# Supplementary Note: Point Mutations in a Nanobody Modelled Against Bacterial Adenosylmethionine Decarboxylase

The target was adenosylmethionine decarboxylase from bacteria, and the sequence used may be a single domain of it. Residues in both chains are numbered sequentially from the first one shown.

Target sequence: MREKCRVETRRRQVVVRHLAAKLMGCPPTLLNDPDAVSSVLDRVTEVVQMTFLERVSHRFSPQGVSVVYLLAESHIAVHTWPECGMVDIEIVTCNPESDVMAGLQEAMRLFSASECDHRVWVFTHDY

Starting nanobody sequence: QVQLVESGGGSVQAGGSLRLSCAASGVLVSDASLGWFRQAPGKQREFVAAITSIGGRTYYADSVKGRFTITRDNAKNTMYLQMDSLKPEDTAVYYCNAIVQRSPTFLRLYWGQGTQVTVSS

Predicted starting complex, target first:
């Protein structure tokens, strides 16, 4: 399988991409169902071409879900706020072939988001 | 300047069909994730269908699966929603949208103005 990080180009290098996004206008029913949220993360993992290892999930009282996928390339995490139709998502990868923007687009469609605010951070470490 | 213009809405009897069009300018439909949402009076806007630029994958809300079909015509730069077996519950203003990647780290949503669909029982 793919290693957690890939060595880039002509030198030994670690490049880690972080996408963080707030999805808004999401229908609340999906957001309070840990299985539905996990199904979204299954599809996002496939789109970003990362390898599933483990998941943890938690359903909060009175509502809200957190699901975190540990992946060989790093992780995807989702936290939901059904009360305001909001989803917080992080996609983190060290694999240059993982298209985090495609992952964000997939999440927006599967959570039926009508608005999105996002940031991408990239950092590089030579060794 | 991305613009999206819906057309094809109207009134139809239950069981009938309509085809909505979303003509795009300022973006190629082949480069965008395109979608349809709808909003009925007194309800929140809800997802209907989408087609992605990458892989051409289609998505449908459970309430429309098997009845609605989203397609894309790259030559006409237009997306369509074929709506068959229409029900009164499908009555809404239908909006198209586009998710467009503007740079390697930035995307933006664009919305059309909407077209009314009315299904009489």
């Amino acid at each position: 399988m793919r290693e957690k990080c890939r060595v880039e180009t002509r030198r030994r290098q670690v490049v880690v991409r972080h996408l963080a996004a707030k999805l808004m206008g999401c229908p609340p029913t999906l957001l309070n169902d840990p299985d539905a949220v996990s199904s979204v993360l299954d599809r996002v993992t496939e789109v970003v071409q990362m390898t599933f290892l483990e998941r943890v999930s938690h359903r909060f009282s009175p509502q809200g879900v957190s699901v975190v996928y540990l992946l060989a390339e790093s992780h995807i995490a989702v936290h939901t706020w059904p009360e305001c139709g909001m989803v917080d998502i992080e996609i983190v990868t060290c694999n240059p072939e993982s298209d985090v923007m495609a992952g964000l687009q997939e999440a927006m469609r599967l959570f039926s988001a009508s608005e999105c605010d996002h940031r991408v951070w990239v950092f590089t470490h030579d060794y | 300047q991305v613009q999206l213009v819906e057309s094809g809405g109207g009134s139809v009897q239950a069981g009938g069909s309509l085809r909505l069009s979303c003509a795009a300018s300022g973006v190629l439909v082949s480069d965008a994730s395109l979608g349809w949402f709808r909003q009925a009076p007194g309800k929140q806007r809800e997802f209907v269908a989408a087609i992605t630029s990458i892989g051409g994958r289609t998505y449908y809300a459970d309430s429309v699966k098997g009845r609605f079909t989203i397609t894309r015509d790259n030559a006409k730069n237009t997306m369509y929603l074929q709506m068959d077996s229409l029900k009164p519950e499908d009555t809404a203003v239908y909006y198209c949208n586009a998710i467009v990647q503007r740079s390697p780290t930035f995307l933006r949503l664009y919305w059309g103005q909407g077209t009314q669909v009315t299904v009489s029982s």

All structures and outcomes below are computed: each effect is a structure prediction model's estimate of the interface, and none has been tested by experiment.

## Threonine 105 to serine with arginine 108 to threonine

The first candidate carried two mutations in the nanobody's third binding loop (CDR3): threonine 105 to serine and arginine 108 to threonine. Predicted affinity increased relative to the starting sequence, and both mutations were carried forward.

In the starting model, the backbone of binder Thr105 hydrogen-bonded to target His118, and its side chain lay against target Val120. Binder Arg108 had no steady contact. After the change, Ser105 hydrogen-bonded to target Asp117 and Arg119 and kept its backbone bonding to His118, while Thr108 made only light contact with target Met108, Ser114 and Glu115. A small hydroxyl side chain probably suits this polar, charged strand.

The whole pose also shifted, however. Binder Ser33 gained a hydrogen bond to target Gln105, and binder Phe37 moved from target Ser112 to Arg109 and Leu110. Binder Tyr59 lost its hydrogen bond to target Glu106, and binder Phe106 left His118. The gain therefore cannot be assigned to either mutation alone.

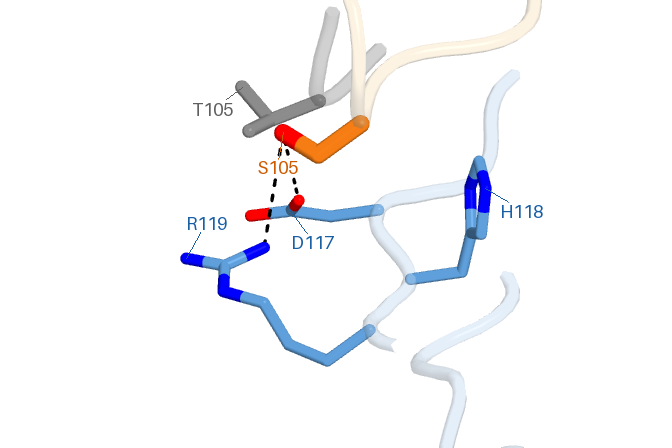
Close-up of threonine 105 to serine, with the old binder laid onto the new pose: old side chain gray, new one orange, and target Asp117, His118 and Arg119 blue. Here and below, any dashes link polar atoms that lie close in one sampled model; the description keeps to bonds found in a majority of the models.

## Isoleucine 99 to tyrosine

The next candidate changed isoleucine 99, also in CDR3, to tyrosine. Predicted affinity decreased sharply, so the parent sequence was kept.

In the parent sequence, Ile99 rested against target Gln105, Met108 and Arg109, which lie along one helix. With tyrosine in its place, the model no longer settled on a reliable arrangement of the two proteins, so no replacement contacts can be described. Tyrosine is larger, flatter and more polar than isoleucine, and the likeliest reading is that this site is sensitive to side-chain shape.

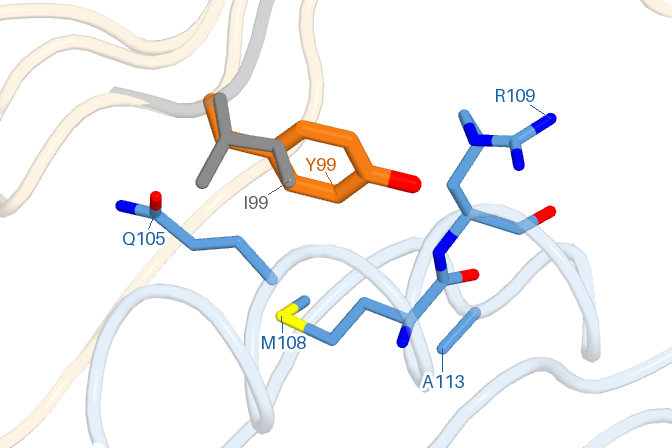
Close-up of isoleucine 99 to tyrosine, with target Gln105, Met108, Arg109 and Ala113.

## Leucine 107 to histidine

Leucine 107, near the middle of the CDR3 contact region, was replaced by histidine. This too brought a large decrease in predicted affinity, and the mutation was not retained.

Leu107 had placed its greasy side chain against target Met108, Cys116 and His118, while its backbone paired with the backbone of Cys116. The histidine version gave no dependable pose, so the fate of those contacts is unknown. Histidine is more polar than leucine and can carry a positive charge, which probably makes it a poor substitute beside Met108 and Cys116.

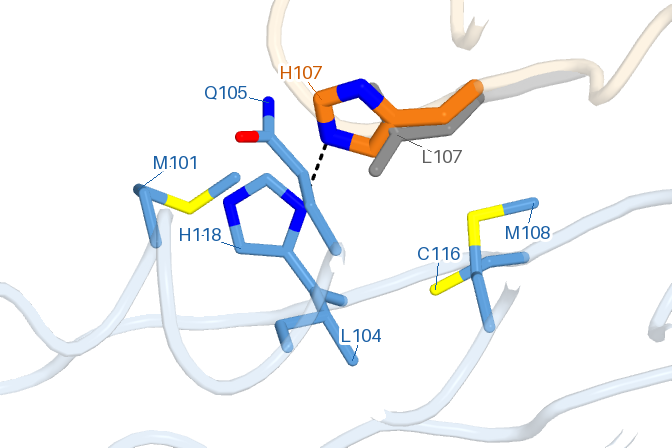
Close-up of leucine 107 to histidine, with target Met101, Leu104, Gln105, Met108, Cys116 and His118.

## Proline 104 to phenylalanine with leucine 107 to tyrosine

This candidate combined two CDR3 mutations, proline 104 to phenylalanine and leucine 107 to tyrosine. Predicted affinity was far lower than for the parent sequence, which remained in place.

Binder Pro104 had only grazed target His118, whereas Leu107 held the contacts with Met108, Cys116 and His118 already described. Neither new aromatic residue could be placed with confidence. Tyrosine brings both extra bulk and a polar hydroxyl to position 107, which may be unwelcome there, but the paired design leaves open how much of the loss came from position 104.

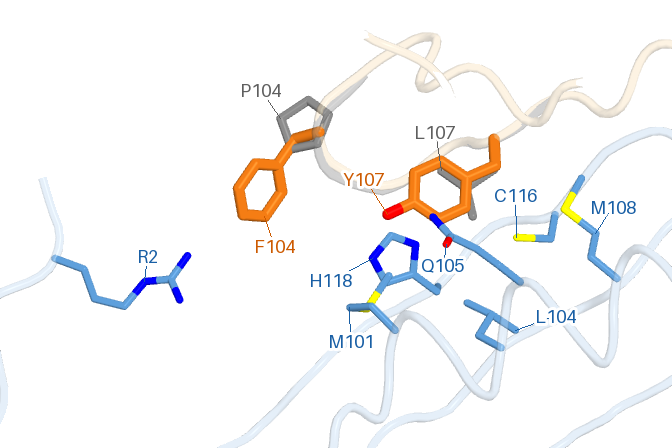
Close-up of leucine 107 to tyrosine and proline 104 to phenylalanine, with target Arg2, Met101, Leu104, Gln105, Met108, Cys116 and His118.

## Serine 33 to leucine with threonine 52 to tyrosine

Here one mutation fell in the first binding loop (CDR1), serine 33 to leucine, and the other in the second (CDR2), threonine 52 to tyrosine. Predicted affinity decreased, though the pose remained readable. Neither mutation was carried forward.

Ser33 had hydrogen-bonded to target Gln105 and Arg109, with a further bond from its backbone to Arg109. Leu33 kept only a nonpolar contact with Gln105. At position 52, threonine had made no steady contact, while tyrosine gained one with target Ala102. Binder Trp111 also came to rest on Arg109. The new contacts evidently did not compensate, and the loss of polar bonding at position 33 is a plausible reason, although the two mutations were not separated.

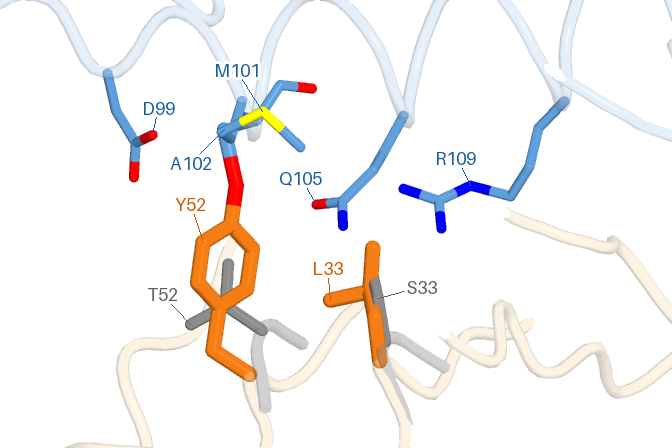
Close-up of serine 33 to leucine and threonine 52 to tyrosine, with target Asp99, Met101, Ala102, Gln105 and Arg109.

## Tyrosine 59 to aspartate with leucine 107 to isoleucine

Tyrosine 59 in CDR2 was changed to aspartate, and leucine 107 in CDR3 to isoleucine. The pair lowered predicted affinity, and the parent sequence stood.

Tyr59 had lain against target Val47 and Ala102. Asp59 gave up that contact but formed a salt bridge with target Arg43, as expected for opposite charges. Ile107 kept the contacts with Met108 and Cys116 and the backbone pairing with Cys116, but no longer reached His118. The new salt bridge was thus not enough to raise the prediction, and the contacts do not show which mutation was responsible for the fall.

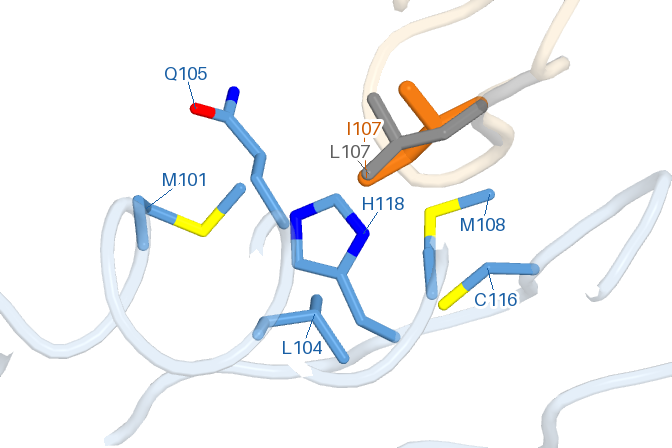
Close-up of leucine 107 to isoleucine, with target Met101, Leu104, Gln105, Met108, Cys116 and His118.

## Tyrosine 59 to glycine

Tyrosine 59 was next changed on its own, to glycine, which removes the side chain altogether. Predicted affinity was essentially unchanged. The mutation was not adopted, and tyrosine stayed in the parent sequence.

The aromatic contact with target Val47 and Ala102 disappeared, leaving only a faint touch on Arg43. That so little followed suggests the tyrosine ring contributed little to the prediction. It also implies that losing the ring does not by itself account for the preceding result, leaving the aspartate itself, the isoleucine at 107, or both as possible causes.

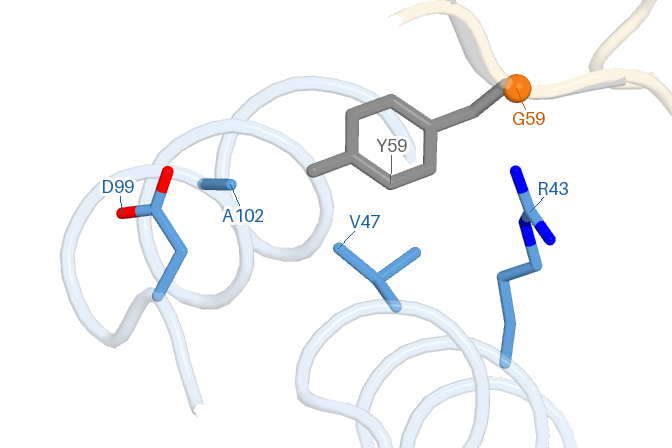
Close-up of tyrosine 59 to glycine, with target Arg43, Val47, Asp99 and Ala102.

## Leucine 34 to serine with glycine 35 to glutamine

Two neighbors in CDR1 were altered together: leucine 34 to serine and glycine 35 to glutamine. A large decrease in predicted affinity followed, and both were discarded.

In the parent sequence, each of these residues made only slight contact with target Arg109, so lost contacts are a weak explanation. The model found no trustworthy pose for the double mutant. Replacing a greasy leucine with a small polar serine, and glycine with a much larger side chain, may have disturbed the loop itself, but this candidate cannot say which change mattered.

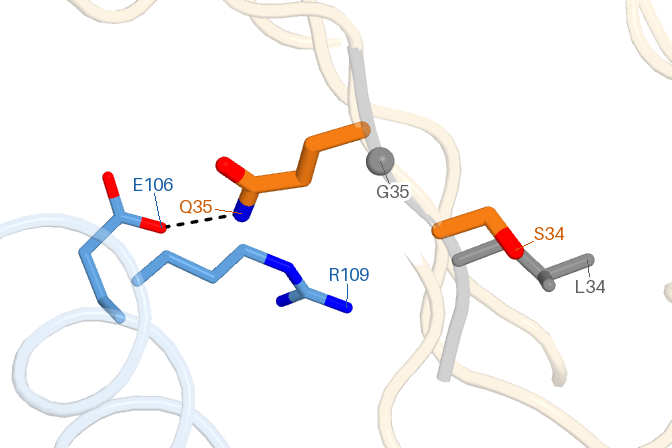
Close-up of glycine 35 to glutamine and leucine 34 to serine, with target Glu106 and Arg109.

## Threonine 52 to arginine

Threonine 52 in CDR2 was replaced by arginine, this time with no accompanying mutation. Predicted affinity increased, and Arg52 joined the parent sequence.

Threonine had no steady partner here. Arginine reached target Asp99, forming a salt bridge and lying against it, and also contacted Ala102. Nearby, binder Arg57 gained a hydrogen bond to target Gln49. The probable reason is simple: a long, positively charged side chain found a negatively charged partner where the binder had previously left a gap.

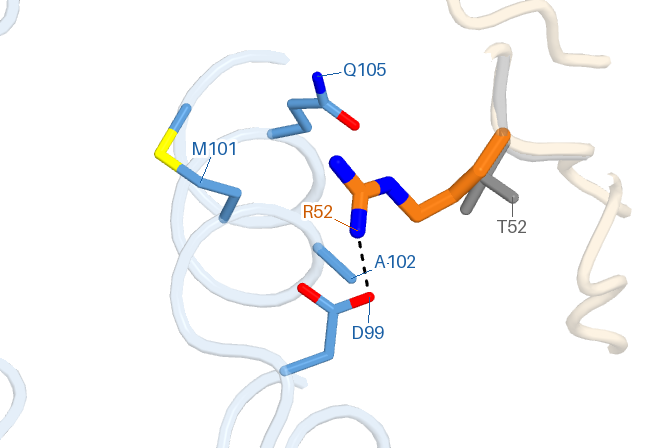
Close-up of threonine 52 to arginine, with target Asp99, Met101, Ala102 and Gln105.

## Serine 33 to aspartate

Position 33 in CDR1 was revisited, with serine changed to aspartate. Predicted affinity rose again, and the mutation was carried forward.

Asp33 kept the hydrogen bond to target Gln105, added side-chain contact with it, and retained the backbone bond to Arg109. The serine side chain's own bond to Arg109 was no longer present, and binder Arg52 lost its packing against Asp99 while keeping the salt bridge. The count of bonds therefore does not explain the gain. A negative charge near positively charged Arg109 may have helped, although the model showed no salt bridge between them.

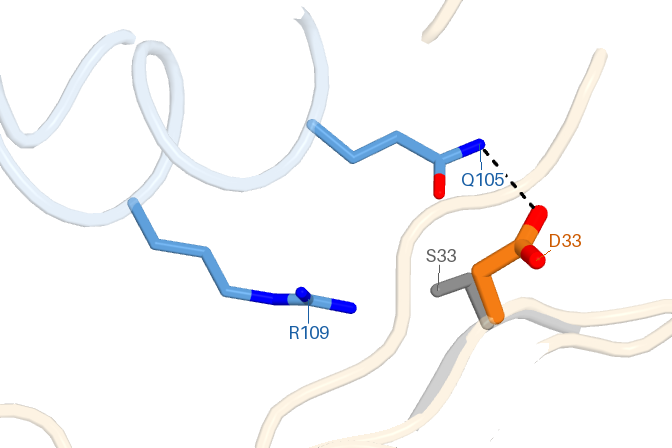
Close-up of serine 33 to aspartate, with target Gln105 and Arg109.

## Isoleucine 99 to leucine

Isoleucine 99 was changed to leucine, one of the most conservative substitutions available. Even so, predicted affinity decreased greatly, and isoleucine was kept.

Ile99 was still seated against target Gln105, Met108 and Arg109 in the parent sequence. Leucine has the same number of atoms and similar greasiness, differing only in where the side chain branches, yet the model lost its reliable pose. Neither size nor polarity can explain this. Sensitivity to side-chain shape remains possible, but the contacts offer no firm reason for so large a drop.

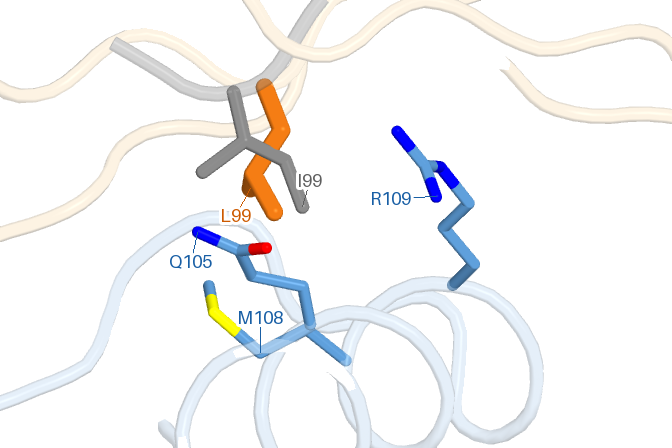
Close-up of isoleucine 99 to leucine, with target Gln105, Met108 and Arg109.

## Arginine 57 to glycine with asparagine 97 to isoleucine

This candidate joined arginine 57 to glycine, in CDR2, with asparagine 97 to isoleucine, at the start of CDR3. Predicted affinity was much reduced, and neither mutation was retained.

Binder Arg57 had made light contact with target Gln49, Glu97 and Asp99, the last two of which are acidic. Binder Asn97 had both hydrogen-bonded to and lain against target Arg109. Glycine cannot supply the positive charge, and isoleucine cannot supply a side-chain hydrogen bond, so either loss could plausibly have hurt. No dependable pose emerged, and the two effects remain entangled.

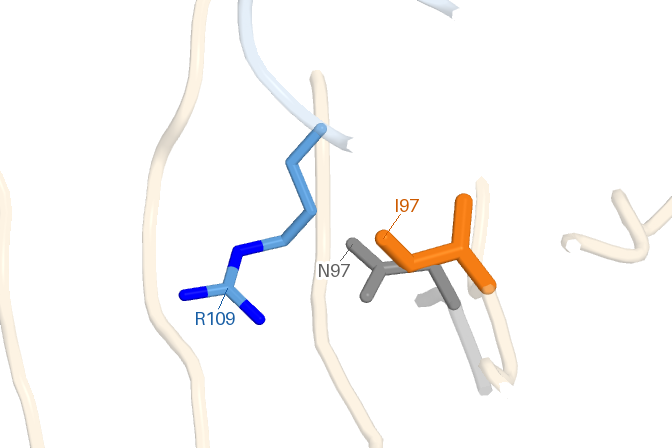
Close-up of asparagine 97 to isoleucine, with target Arg109.

## Phenylalanine 106 to isoleucine

Phenylalanine 106 in CDR3 was replaced by the smaller isoleucine. Predicted affinity increased, and Ile106 entered the parent sequence.

The phenylalanine ring had touched target Met24, Glu115, Cys116 and Asp117. Isoleucine kept only Glu115 and Asp117. Fewer contacts would not ordinarily suggest an improvement, so the listed contacts do not explain this one. They show only that the aromatic ring was not needed here.

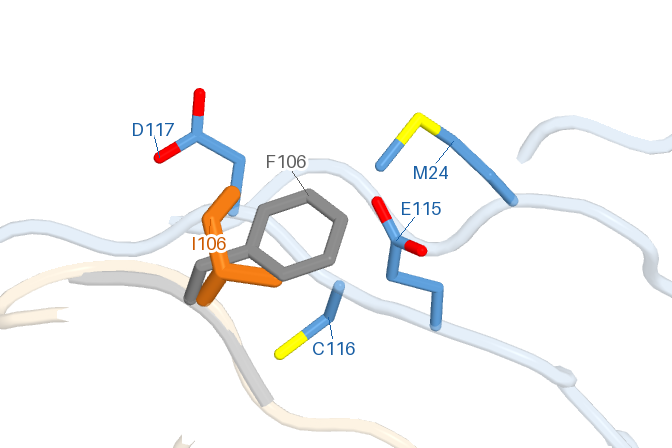
Close-up of phenylalanine 106 to isoleucine, with target Met24, Glu115, Cys116 and Asp117.

## Leucine 34 to arginine

Leucine 34 in CDR1 was changed to arginine, without any mutation at its neighbor. Predicted affinity decreased markedly, and leucine was retained.

Both the old and the new side chain made only slight contact with target Arg109. The losses appeared around them: binder Asp33 no longer made its backbone hydrogen bond to Arg109, and binder Asn97 no longer lay against that residue. Placing one positive charge near another is a likely cause. With the earlier serine candidate, the result also fits a preference for a greasy residue at position 34.

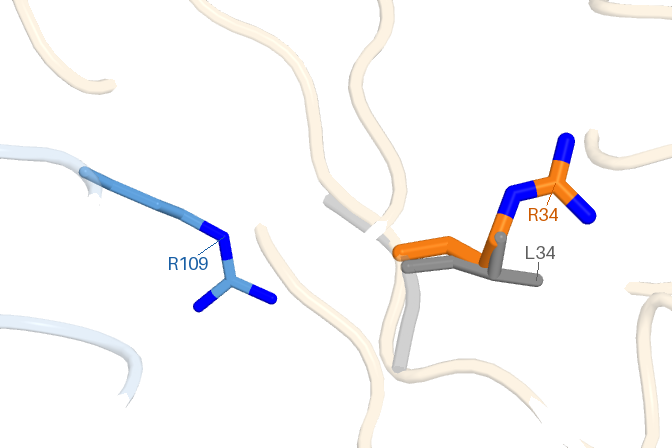
Close-up of leucine 34 to arginine, with target Arg109.

## Serine 105 to arginine

Serine 105, introduced by the first candidate, was changed to arginine. Predicted affinity held level, and serine stayed in the parent sequence.

Ser105 had hydrogen-bonded to target Asp117. Arg105 replaced that bond with a salt bridge to the same residue and preserved the backbone bonds to His118. It also lay against target Arg119, which carries the same charge. Attraction to one neighbor was probably offset by repulsion from the other.

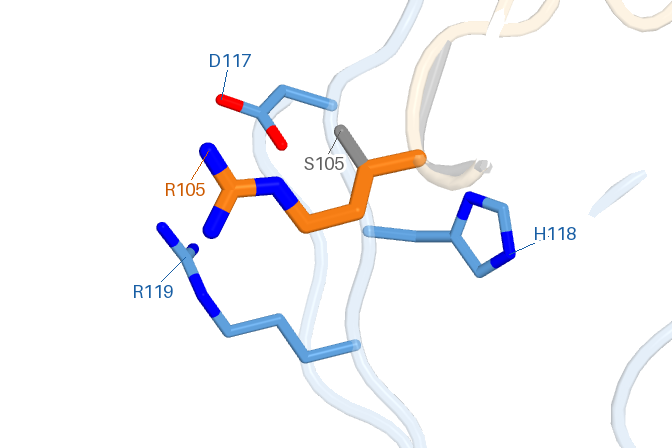
Close-up of serine 105 to arginine, with target Asp117, His118 and Arg119.

## The final sequence

The best candidate overall was the one that introduced isoleucine 106. It combined aspartate 33, arginine 52, serine 105, isoleucine 106 and threonine 108, and its predicted affinity was far higher than that of the starting sequence. The model placed its interface with confidence.

Final nanobody sequence: QVQLVESGGGSVQAGGSLRLSCAASGVLVSDADLGWFRQAPGKQREFVAAIRSIGGRTYYADSVKGRFTITRDNAKNTMYLQMDSLKPEDTAVYYCNAIVQRSPSILTLYWGQGTQVTVSS

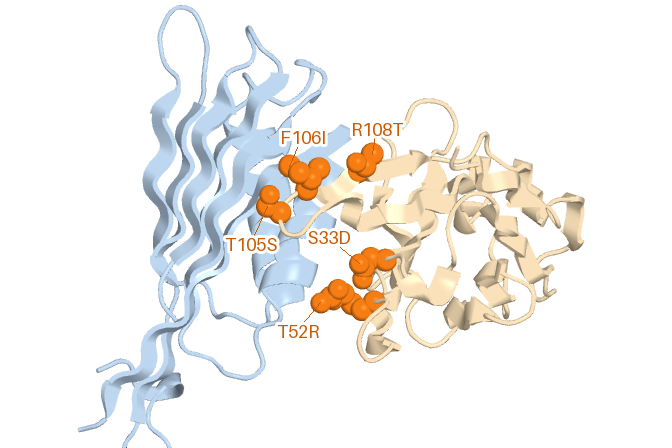
The whole final complex, with the target pale blue, the binder pale orange, and the side chains that differ from the starting sequence shown as orange spheres.

## What this target wants from a binder

The predictions favored a CDR3 that runs along the target's 115 to 119 strand and packs against its 101 to 109 helix. Position 99 was the most exacting: isoleucine was preferred, and both leucine and tyrosine were predicted to be highly damaging. Position 107 favored leucine facing Met108, Cys116 and His118. Histidine there was strongly disfavored, while the evidence against tyrosine and isoleucine came only from paired mutations.

Target Arg109 called for polar or acidic partners. Aspartate at position 33 was favored over serine, and asparagine 97 is worth keeping, although its replacement was tested only alongside the loss of Arg57. Extra positive charge nearby, as with arginine at position 34, is best avoided, and leucine is the safer choice there.

Target Asp99 favored a long, positively charged side chain, supplied by arginine at position 52. At position 105, serine and arginine were predicted to be equivalent, so salt bridges are not automatically gains. Position 106 favored isoleucine over phenylalanine, for reasons the contacts leave unclear. Position 59 tolerated the loss of its side chain and may be the freest place for further changes.